User: Say I want a small protein to hold a bacterial replication protein. The chosen site mixes an exposed strand edge, a greasy patch around a tryptophan, and a positively charged stretch. One surface has to satisfy all three. Here are the sequences.
Target, possibly one domain of the full protein: MLYKLMRESDKDNGQSIPIVQGTPDDFKKWLGAPKNYAYKDLKKSVLIRSIEEINMKIDDMDLELFQAKRGRQVVQVEIHNNFARRSSTKDL
Starting binder, 87 residues: GIKISAMGFTFEIKSPADALIILAISGYMQRLIRKLREKKLSGKKAKKKIKKALKEIKKFLEEAEKEGIDAKTAKEFLKKLEEKFNN

Structure prediction before any mutation:
């Protein structure tokens, strides 16, 4: 069972980082923002603040925001939880 | 729509709270599995620790729902994890 889990993880994506993803419009809709609300404002006022607060308050979370751009326009947004990938240097 | 990928599973996700729960569960479980691999525990000891962790996660989800948190997709994720480890 453990070997099966490890092989499936390696086969599927190499590193099994949990990811939430969508377009800027997907995130606006998902968070209940008005259609005319600029993604830049959503990112600053909601996404970044929420990520910082979660990382401060929840031990099992190490969230990081990534964006893919076409020119200056964001076309894809990803939030990764790096908690599992974080090194356990305290054990060494 | 918004999609979440965790531990080889992918879901469409409607609730931000549900997504946060899945991110936390997967982070915890993957770190646990990584530590078990590093300690080179026997397959039976590793399985026992994983099952204990899944039981604790189940209690956490039950408590979250009692507080009114929408955890529908997180419960589906946990069910898939239980099936994966239940050989």

Advisor: The starting binder answers each part. Its first strand pairs backbone to backbone with target Ile19 and Gln21, its first helix lays greasy side chains against target Trp30, Ile54 and Met61, and its Arg34 hydrogen-bonds to the backbone of target Ala84. All structures and outcomes here are computed by a model, not measured.

User: Start with Lys3Phe + Ser5Arg + Leu23Met. Binder residues 3 and 5 make the strand pairing, and Leu23 packs on target Pro18, Val20, Met61 and Asn81. What happens to predicted binding?

Advisor: It gets weaker, by prediction, so the starting binder stays the best design so far. The pairing survives and Met23 even reaches more of the target, including Leu63 and Ile79. But Leu20 loses Met61 and Tyr28 loses Asp60. Those losses may matter, though the contacts don't settle it.

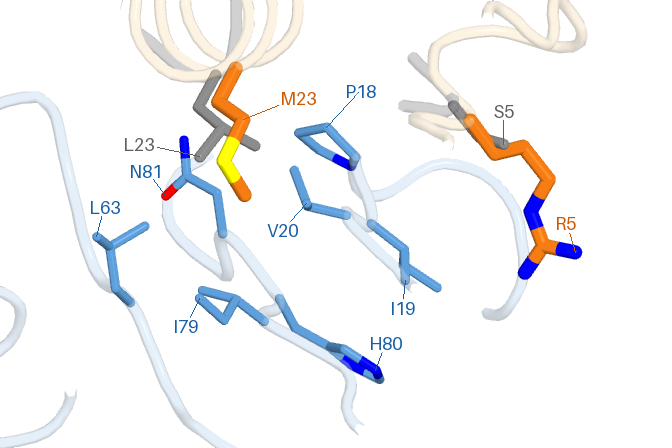
Close-up of Leu23Met and Ser5Arg, old side chains gray and new ones orange, with target residues including Pro18, Val20, Leu63 and Asn81 in blue. Each close-up shows one of several predicted models, with close polar atoms joined by dashes; the text follows the consensus of the predictions, so the two can differ.

User: Next, Ile4Thr + Arg34Glu + Arg37Tyr. Ile4 packs on target Val20, Arg34 holds the Ala84 backbone, and Arg37 packs on target Met6. Does this mutant bind better or worse than the best design so far?

Advisor: Much worse, the model predicts, and the swaps are dropped. It can't place this mutant reliably, so there are no new contacts to read. One likely factor is Thr4, which is more polar than isoleucine where a greasy contact was needed.

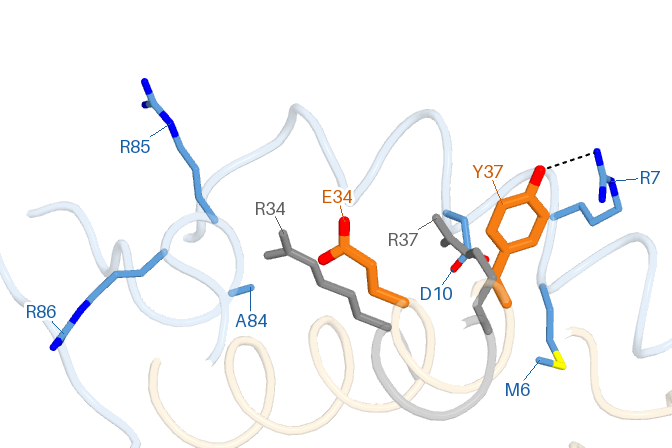
Close-up of Arg34Glu and Arg37Tyr, with target residues including Met6, Ala84, Arg85 and Arg86.

User: Compare Ser15Asp + Pro16His + Lys35Pro with the best design so far. Pro16 packs on target Trp30 and Leu31, while Ser15 only grazes Trp30 and Lys35 sits loosely near Ser88 and Asp91. Which is predicted to bind more tightly?

Advisor: The best design so far, by a wide predicted margin. Again no dependable placement comes out for the mutant. Proline is a poor fit inside a helix, so Lys35Pro may disturb the helix that carries much of the interface.

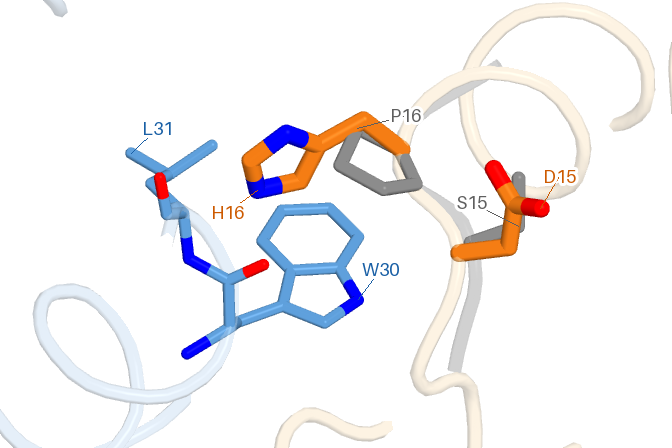
Close-up of Pro16His and Ser15Asp, the mutant laid onto the earlier design's pose, with target Trp30 and Leu31.

User: Would Ser15Gly + Ala19Gly + Phe85Tyr hurt the predicted grip? Ala19 packs on target Trp30, Ser15 only brushes it, and Phe85 has no steady contact.

Advisor: Yes, severely, so nothing carries over. Gly15 gains a backbone hydrogen bond to Trp30, but residues 13 and 14 lose theirs, Gly19 hardly meets the tryptophan, and Leu20 loses Met61. Glycine has no side chain to pack and is flexible, which probably contributes.

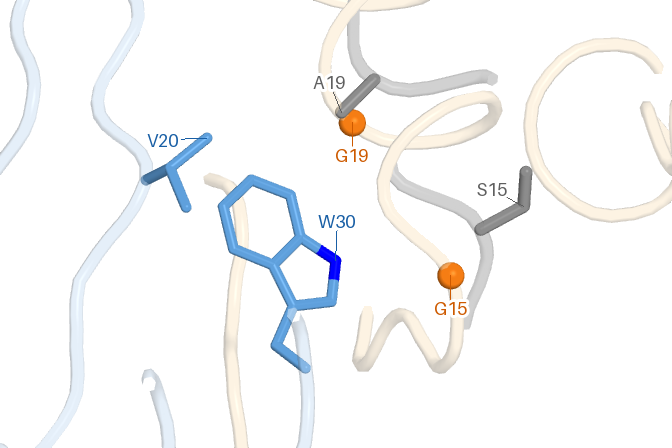
Close-up of Ala19Gly and Ser15Gly, with target Val20 and Trp30.

User: What happens to predicted binding with Lys3Ser + Leu23Val + Gln30Ser + Phe85Trp? Lys3 pairs with target Gln21, Leu23 fills the groove by Pro18, Val20 and Met61, Gln30 hydrogen-bonds to the Ser16 backbone, and Phe85 is off the interface.

Advisor: It is expected to fall sharply, and the best design so far stands. The modelled pose isn't reliable enough to give contacts. Valine and serine are both smaller than what they replace, so lost reach at 23 and 30 is a plausible cause.

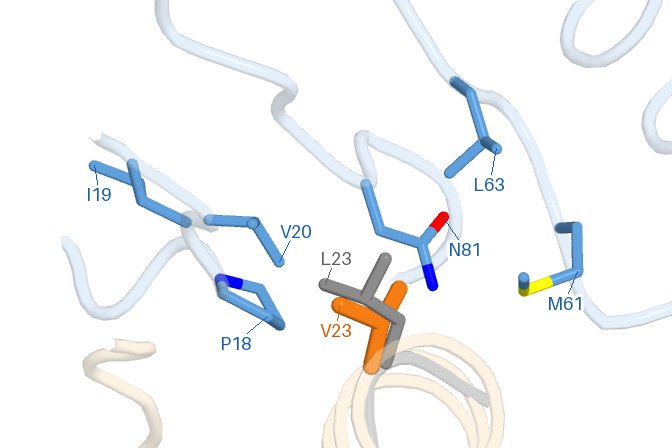
Close-up of Leu23Val, the mutant laid onto the earlier design's pose, with target residues including Pro18, Val20, Met61 and Asn81.

User: Gly1His + Ile13Phe + Arg34Gln now. Gly1 lies lightly by target Gln21, Gly22 and Asp26. Ile13 packs on Trp30 and gives it a backbone hydrogen bond, and Arg34 holds Ala84. Better or worse, by prediction?

Advisor: Far worse, so these swaps go no further. The model has no settled arrangement for this mutant. Glutamine is polar but shorter than arginine and uncharged, so it may not replace Arg34's hold.

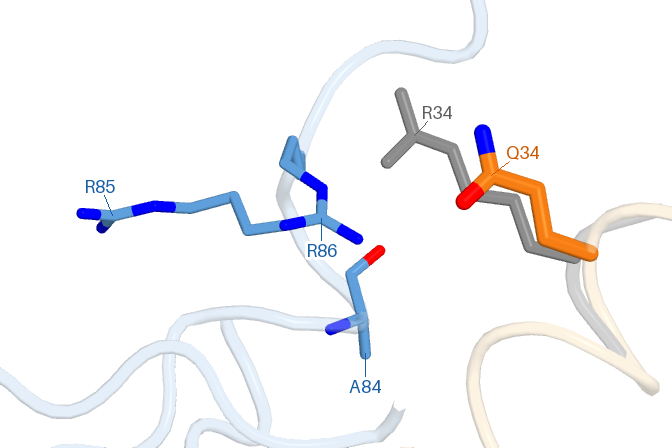
Close-up of Arg34Gln, the mutant laid onto the earlier design's pose, with target Ala84, Arg85 and Arg86.

User: Take Lys3Arg + Leu23Glu + Asn87His. Lys3 is in the strand pairing, Leu23 is in the greasy groove, and Asn87 merely skims target Met1. Which has the tighter predicted binding, this or the best design so far?

Advisor: The best design so far, by a large computed gap. The mutant's position on the target is too uncertain to describe. Leu23Glu is the natural suspect, because it puts a negative charge among Pro18, Val20 and Met61.

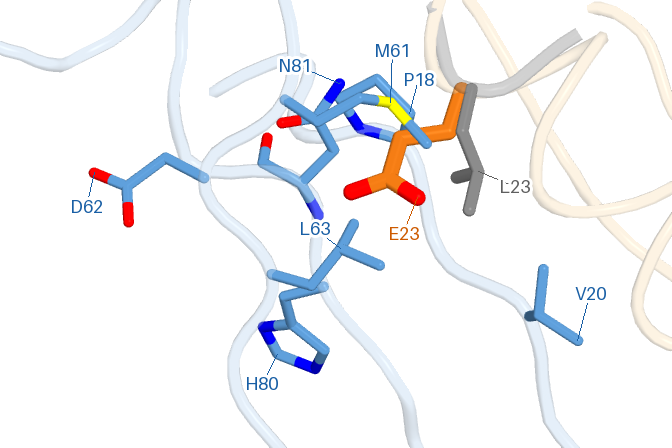
Close-up of Leu23Glu, the mutant laid onto the earlier design's pose, with target residues including Pro18, Val20, Met61 and Asn81.

User: Would Lys3Ile + Ala6Gly + Leu20Met + Arg37His weaken the predicted grip? Lys3 pairs with Gln21, Ala6 lightly meets Pro18, Leu20 packs on Ile54 and Met61, and Arg37 on Met6.

Advisor: Yes, greatly, and all four are set aside. With no trustworthy pose, the contacts can't say why. Leu20Met keeps a greasy side chain, so the cause is far from obvious.

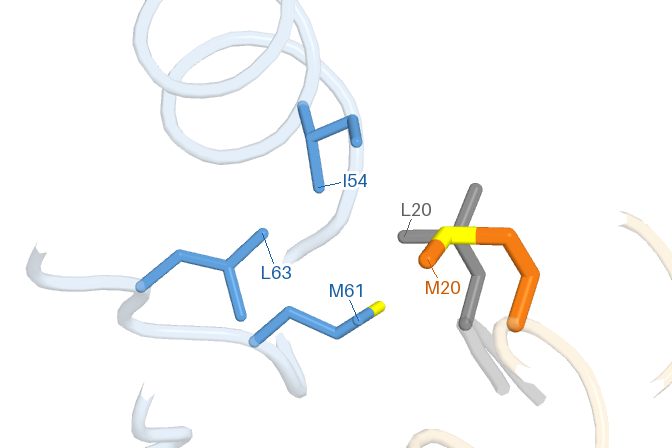
Close-up of Leu20Met, with target Ile54, Met61 and Leu63.

User: What happens to predicted binding with Ala6Leu + Pro16Asp + Arg37Phe? Ala6 only grazes Pro18, Pro16 packs on Trp30 and Leu31, and Arg37 on Met6.

Advisor: A steep predicted loss, so the starting binder is still the best design so far. The model is unsure where this mutant sits. Aspartate sets a charge against two greasy target residues, which likely costs something.

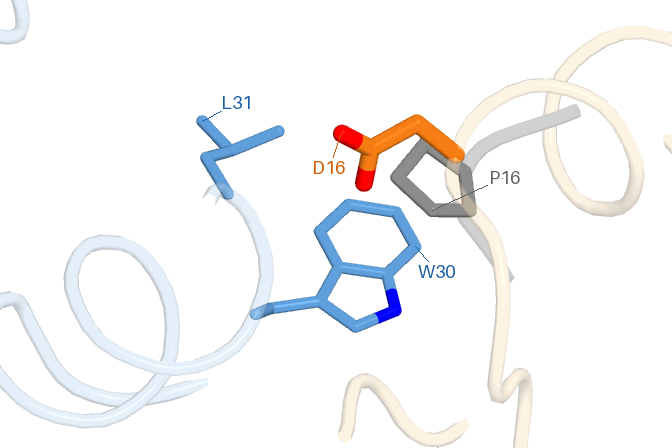
Close-up of Pro16Asp, the mutant laid onto the earlier design's pose, with target Trp30 and Leu31.

User: Gly1Pro + Ile2Val + Lys3Phe + Ile13Val. Gly1 has only light contact, Ile2 packs on target Asp26, Phe27 and Trp30, Lys3 pairs with Gln21, and Ile13 both packs on and hydrogen-bonds to Trp30. Better or worse than the best design so far?

Advisor: Better, by prediction, so all four swaps are carried forward. Val2 keeps its packing and Phe3 its pairing. Val13 keeps the backbone hydrogen bond but not the packing, and Tyr28 loses Asp60. The contacts show no clear gain; perhaps the strand itself benefits, since valine and phenylalanine both suit strands.

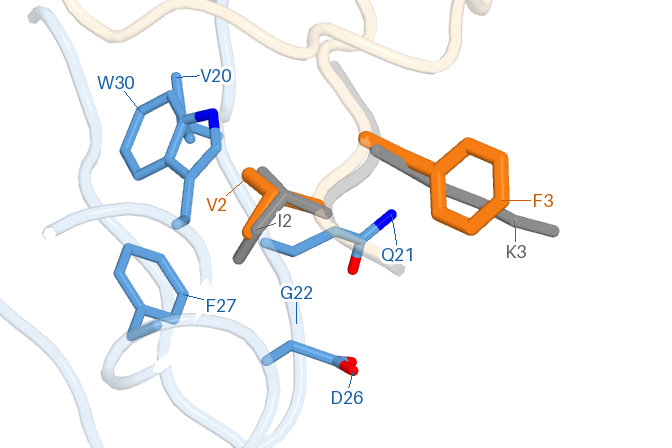
Close-up of Ile2Val and Lys3Phe, with target residues including Gln21, Asp26, Phe27 and Trp30.

User: On that design, compare Ala6Pro + Tyr28Arg + Arg34Lys. Ala6 lightly meets Pro18, Tyr28 now just brushes target Phe83, and Arg34 holds the Ala84 backbone. Which is predicted to bind more tightly?

Advisor: The best design so far, by far. The mutant's pose moves, and none of the three new residues keeps a steady target contact. Proline in a strand can interrupt its backbone bonding, so Ala6Pro may be part of it.

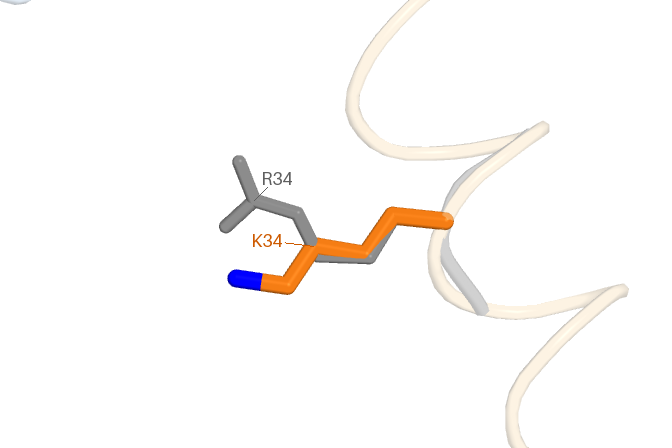
Close-up of Arg34Lys, the old binder laid onto the new pose, with no target residue close enough to be drawn.

User: Would Pro16Asp + Tyr28Arg + Arg34Leu + Lys35Arg hurt the predicted grip? Pro16 packs on Trp30 and Leu31, Tyr28 touches Phe83 lightly, Arg34 holds Ala84, and Lys35 now forms a salt bridge with target Asp91.

Advisor: Yes, badly, and none is kept. No firm pose emerges. Lys35Arg preserves the positive charge, so suspicion falls more on the others: leucine, for one, can't hydrogen-bond through its side chain as Arg34 does.

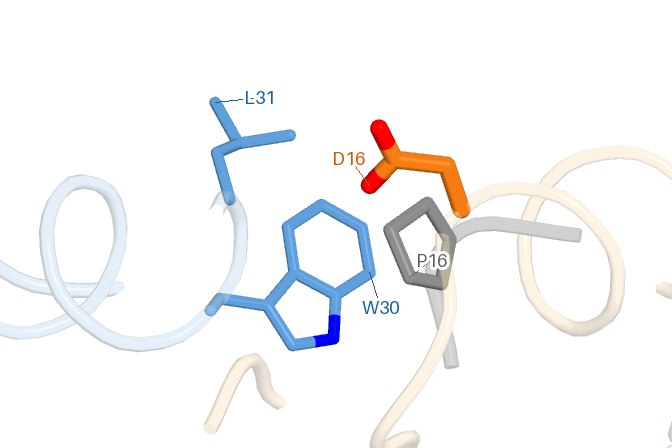
Close-up of Pro16Asp, the mutant laid onto the earlier design's pose, with target Trp30 and Leu31.

User: What happens to predicted binding with Pro1Lys + Val2Arg + Leu20Gln + Arg31Ile? Pro1 is peripheral, Val2 packs on Asp26, Phe27 and Trp30, Leu20 on Ile54 and Met61, and Arg31 on Phe83 and Ser87.

Advisor: It drops a long way, according to the model, which can't fix the mutant in place. The best design so far is unchanged. Val2Arg and Leu20Gln both put polar groups where greasy packing was, a probable handicap.

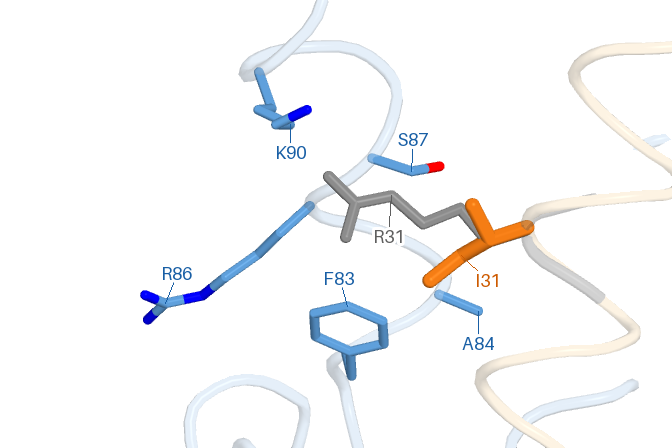
Close-up of Arg31Ile, the mutant laid onto the earlier design's pose, with target residues including Phe83, Arg86 and Ser87.

User: Lys14Arg + Gln30Asp + Arg34Asn. Lys14 gives Trp30 a backbone hydrogen bond, Gln30 bonds to the Ser16 backbone and packs on Ala84, and Arg34 holds Ala84. Better or worse, by prediction?

Advisor: Worse, though not drastically, so these are left out. Arg14 keeps its backbone bond. Asp30 still packs on Ala84 but loses Ser16, Asn34 has no steady contact, and the pose shifts. Both 30 and 34 now carry shorter side chains, which may explain the lost bonds.

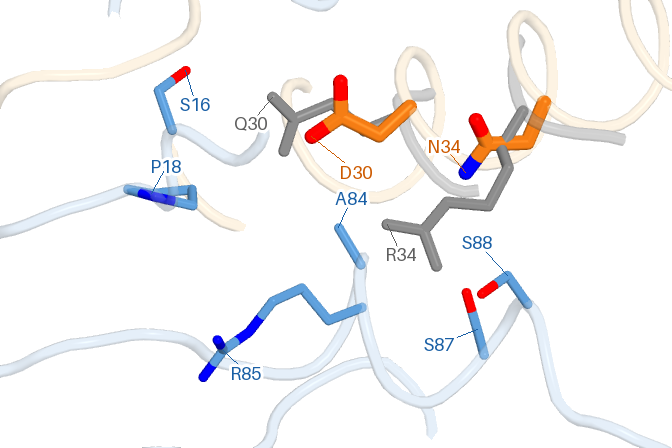
Close-up of Arg34Asn and Gln30Asp, with target residues including Ser16, Ala84, Arg85 and Ser87.

User: Compare Ser5Phe + Pro16Phe + Leu20Glu + Gln30Asn. Ser5 pairs with Ile19, Pro16 packs on Trp30 and Leu31, Leu20 on Ile54 and Met61, and Gln30 bonds to Ser16. Which has the tighter predicted binding?

Advisor: The best design so far, by a wide margin. Phe5 adds packing on Ile19 and Gln21, and Phe16 reaches Ile54 too. Yet Glu20 and Asn30 make only slight contact, and the pose moves. A charge at 20, facing greasy residues, could outweigh the added packing.

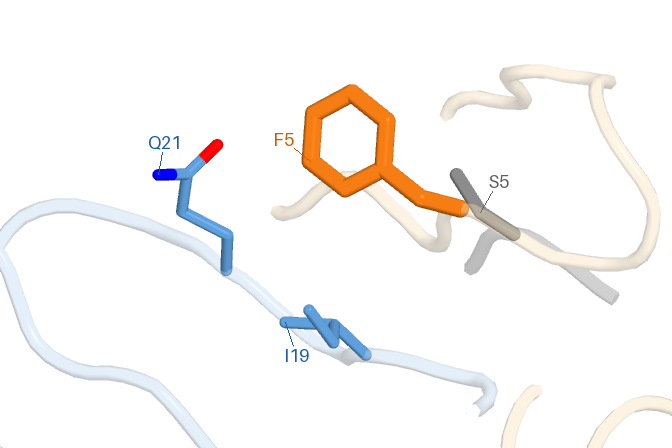
Close-up of Ser5Phe, with target Ile19 and Gln21.

User: Would Ser5Asp + Ser26Ile + Arg34Glu weaken the predicted grip? Ser5 pairs with Ile19, Ser26 packs on Pro18, and Arg34 holds Ala84.

Advisor: Yes, it would, so they are not adopted. Asp5 adds a hydrogen bond to Gln21, Ile26 stays on Pro18, and Arg31 gains a salt bridge with target Asp60. Against that, Glu34 barely reaches Ser87, the pose shifts, and Lys14 and Leu23 lose backbone bonds. Glutamate reverses the charge at 34, a likely reason Ala84 is lost.

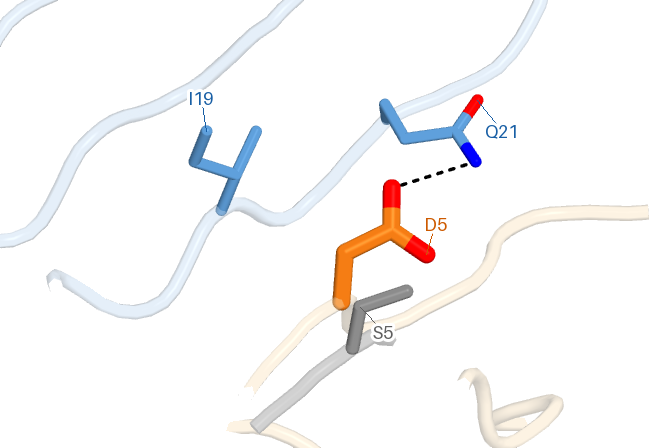
Close-up of Ser5Asp, with target Ile19 and Gln21.

User: What happens to predicted binding with Ser5Leu + Leu20Phe + Arg34Ser? The old residues pair with Ile19, pack on Ile54 and Met61, and hold Ala84.

Advisor: It gets weaker, the model says, and the best design so far holds. Leu5 keeps the pairing and packs on Gln21, while Phe20 trades Met61 for Leu63. Ser34 has no steady contact, probably because it is too short.

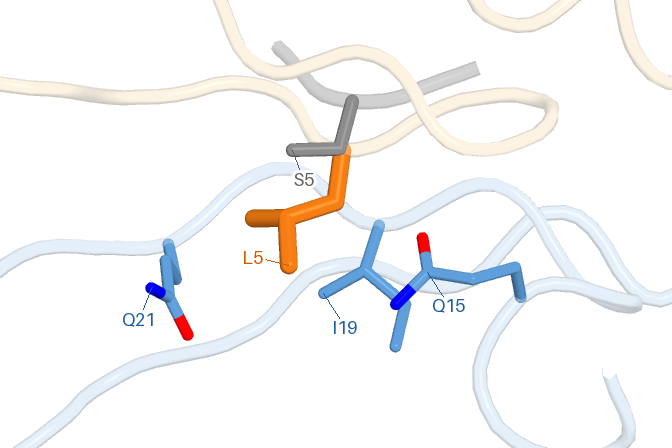
Close-up of Ser5Leu, with target Gln15, Ile19 and Gln21.

User: Then Ser5Arg + Ala24Met + Lys47Arg. Ser5 pairs with Ile19, Ala24 just grazes Met61 and Asn81, and Lys47 has no steady contact. Better or worse than the best design so far?

Advisor: Better, by prediction, and all three swaps are kept. Arg5 preserves the pairing, Met24 now packs on Met61, and Arg47 still has no steady contact. The longer greasy side chain at 24 is a reasonable explanation, but the three swaps came together.

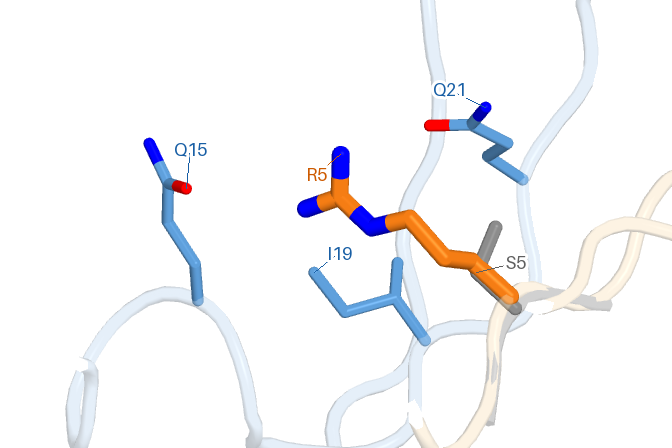
Close-up of Ser5Arg, with target Gln15, Ile19 and Gln21.

User: Which design ends up on top, and what does this target want from a binder?

Advisor: The top design is the start plus Gly1Pro + Ile2Val + Lys3Phe + Ser5Arg + Ile13Val + Ala24Met + Lys47Arg, and it is predicted to bind better than the start.
Final binder: PVFIRAMGFTFEVKSPADALIILMISGYMQRLIRKLREKKLSGKKARKKIKKALKEIKKFLEEAEKEGIDAKTAKEFLKKLEEKFNN

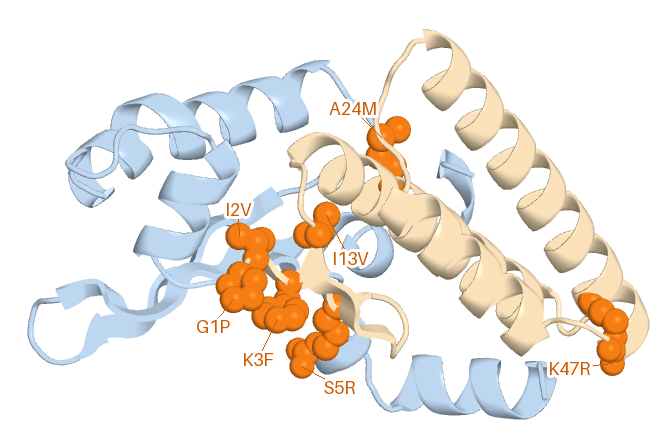
The whole final complex, target pale blue and binder pale orange, with the side chains that differ from the start as orange spheres.

User: And the lessons, position by position?

Advisor: The predictions favor a first strand that pairs with target Ile19 and Gln21 through residues 5 and 3, with greasy side chains at 2 and 4 facing Trp30 and Val20. Phe3 and Arg5 sit in the top design, but both also appear in the weaker first mutant, so their value depends on the company they keep.

On the first helix, they favor proline at 16 and alanine at 19 against Trp30, and leucine at 20 and 23 for the groove around Ile54, Met61 and Val20. Every replacement tried at these four positions came in a mutant that lost, including greasy ones, so shape may matter as well as greasiness. Met24 adds packing on Met61.

At the polar end, they favor Gln30 on the Ser16 backbone and Arg34 on the Ala84 backbone. Mutants with lysine, glutamine, asparagine, serine, leucine or glutamate at 34 all lost. Arg31 is worth keeping too: in the top design it forms a salt bridge with Asp60.

What to avoid, then: charges at 16, 20 and 23, proline inside the strand or helix, and shortened side chains at 30 and 34. Swaps were always tested in groups, so these are leanings, not proof about any single residue.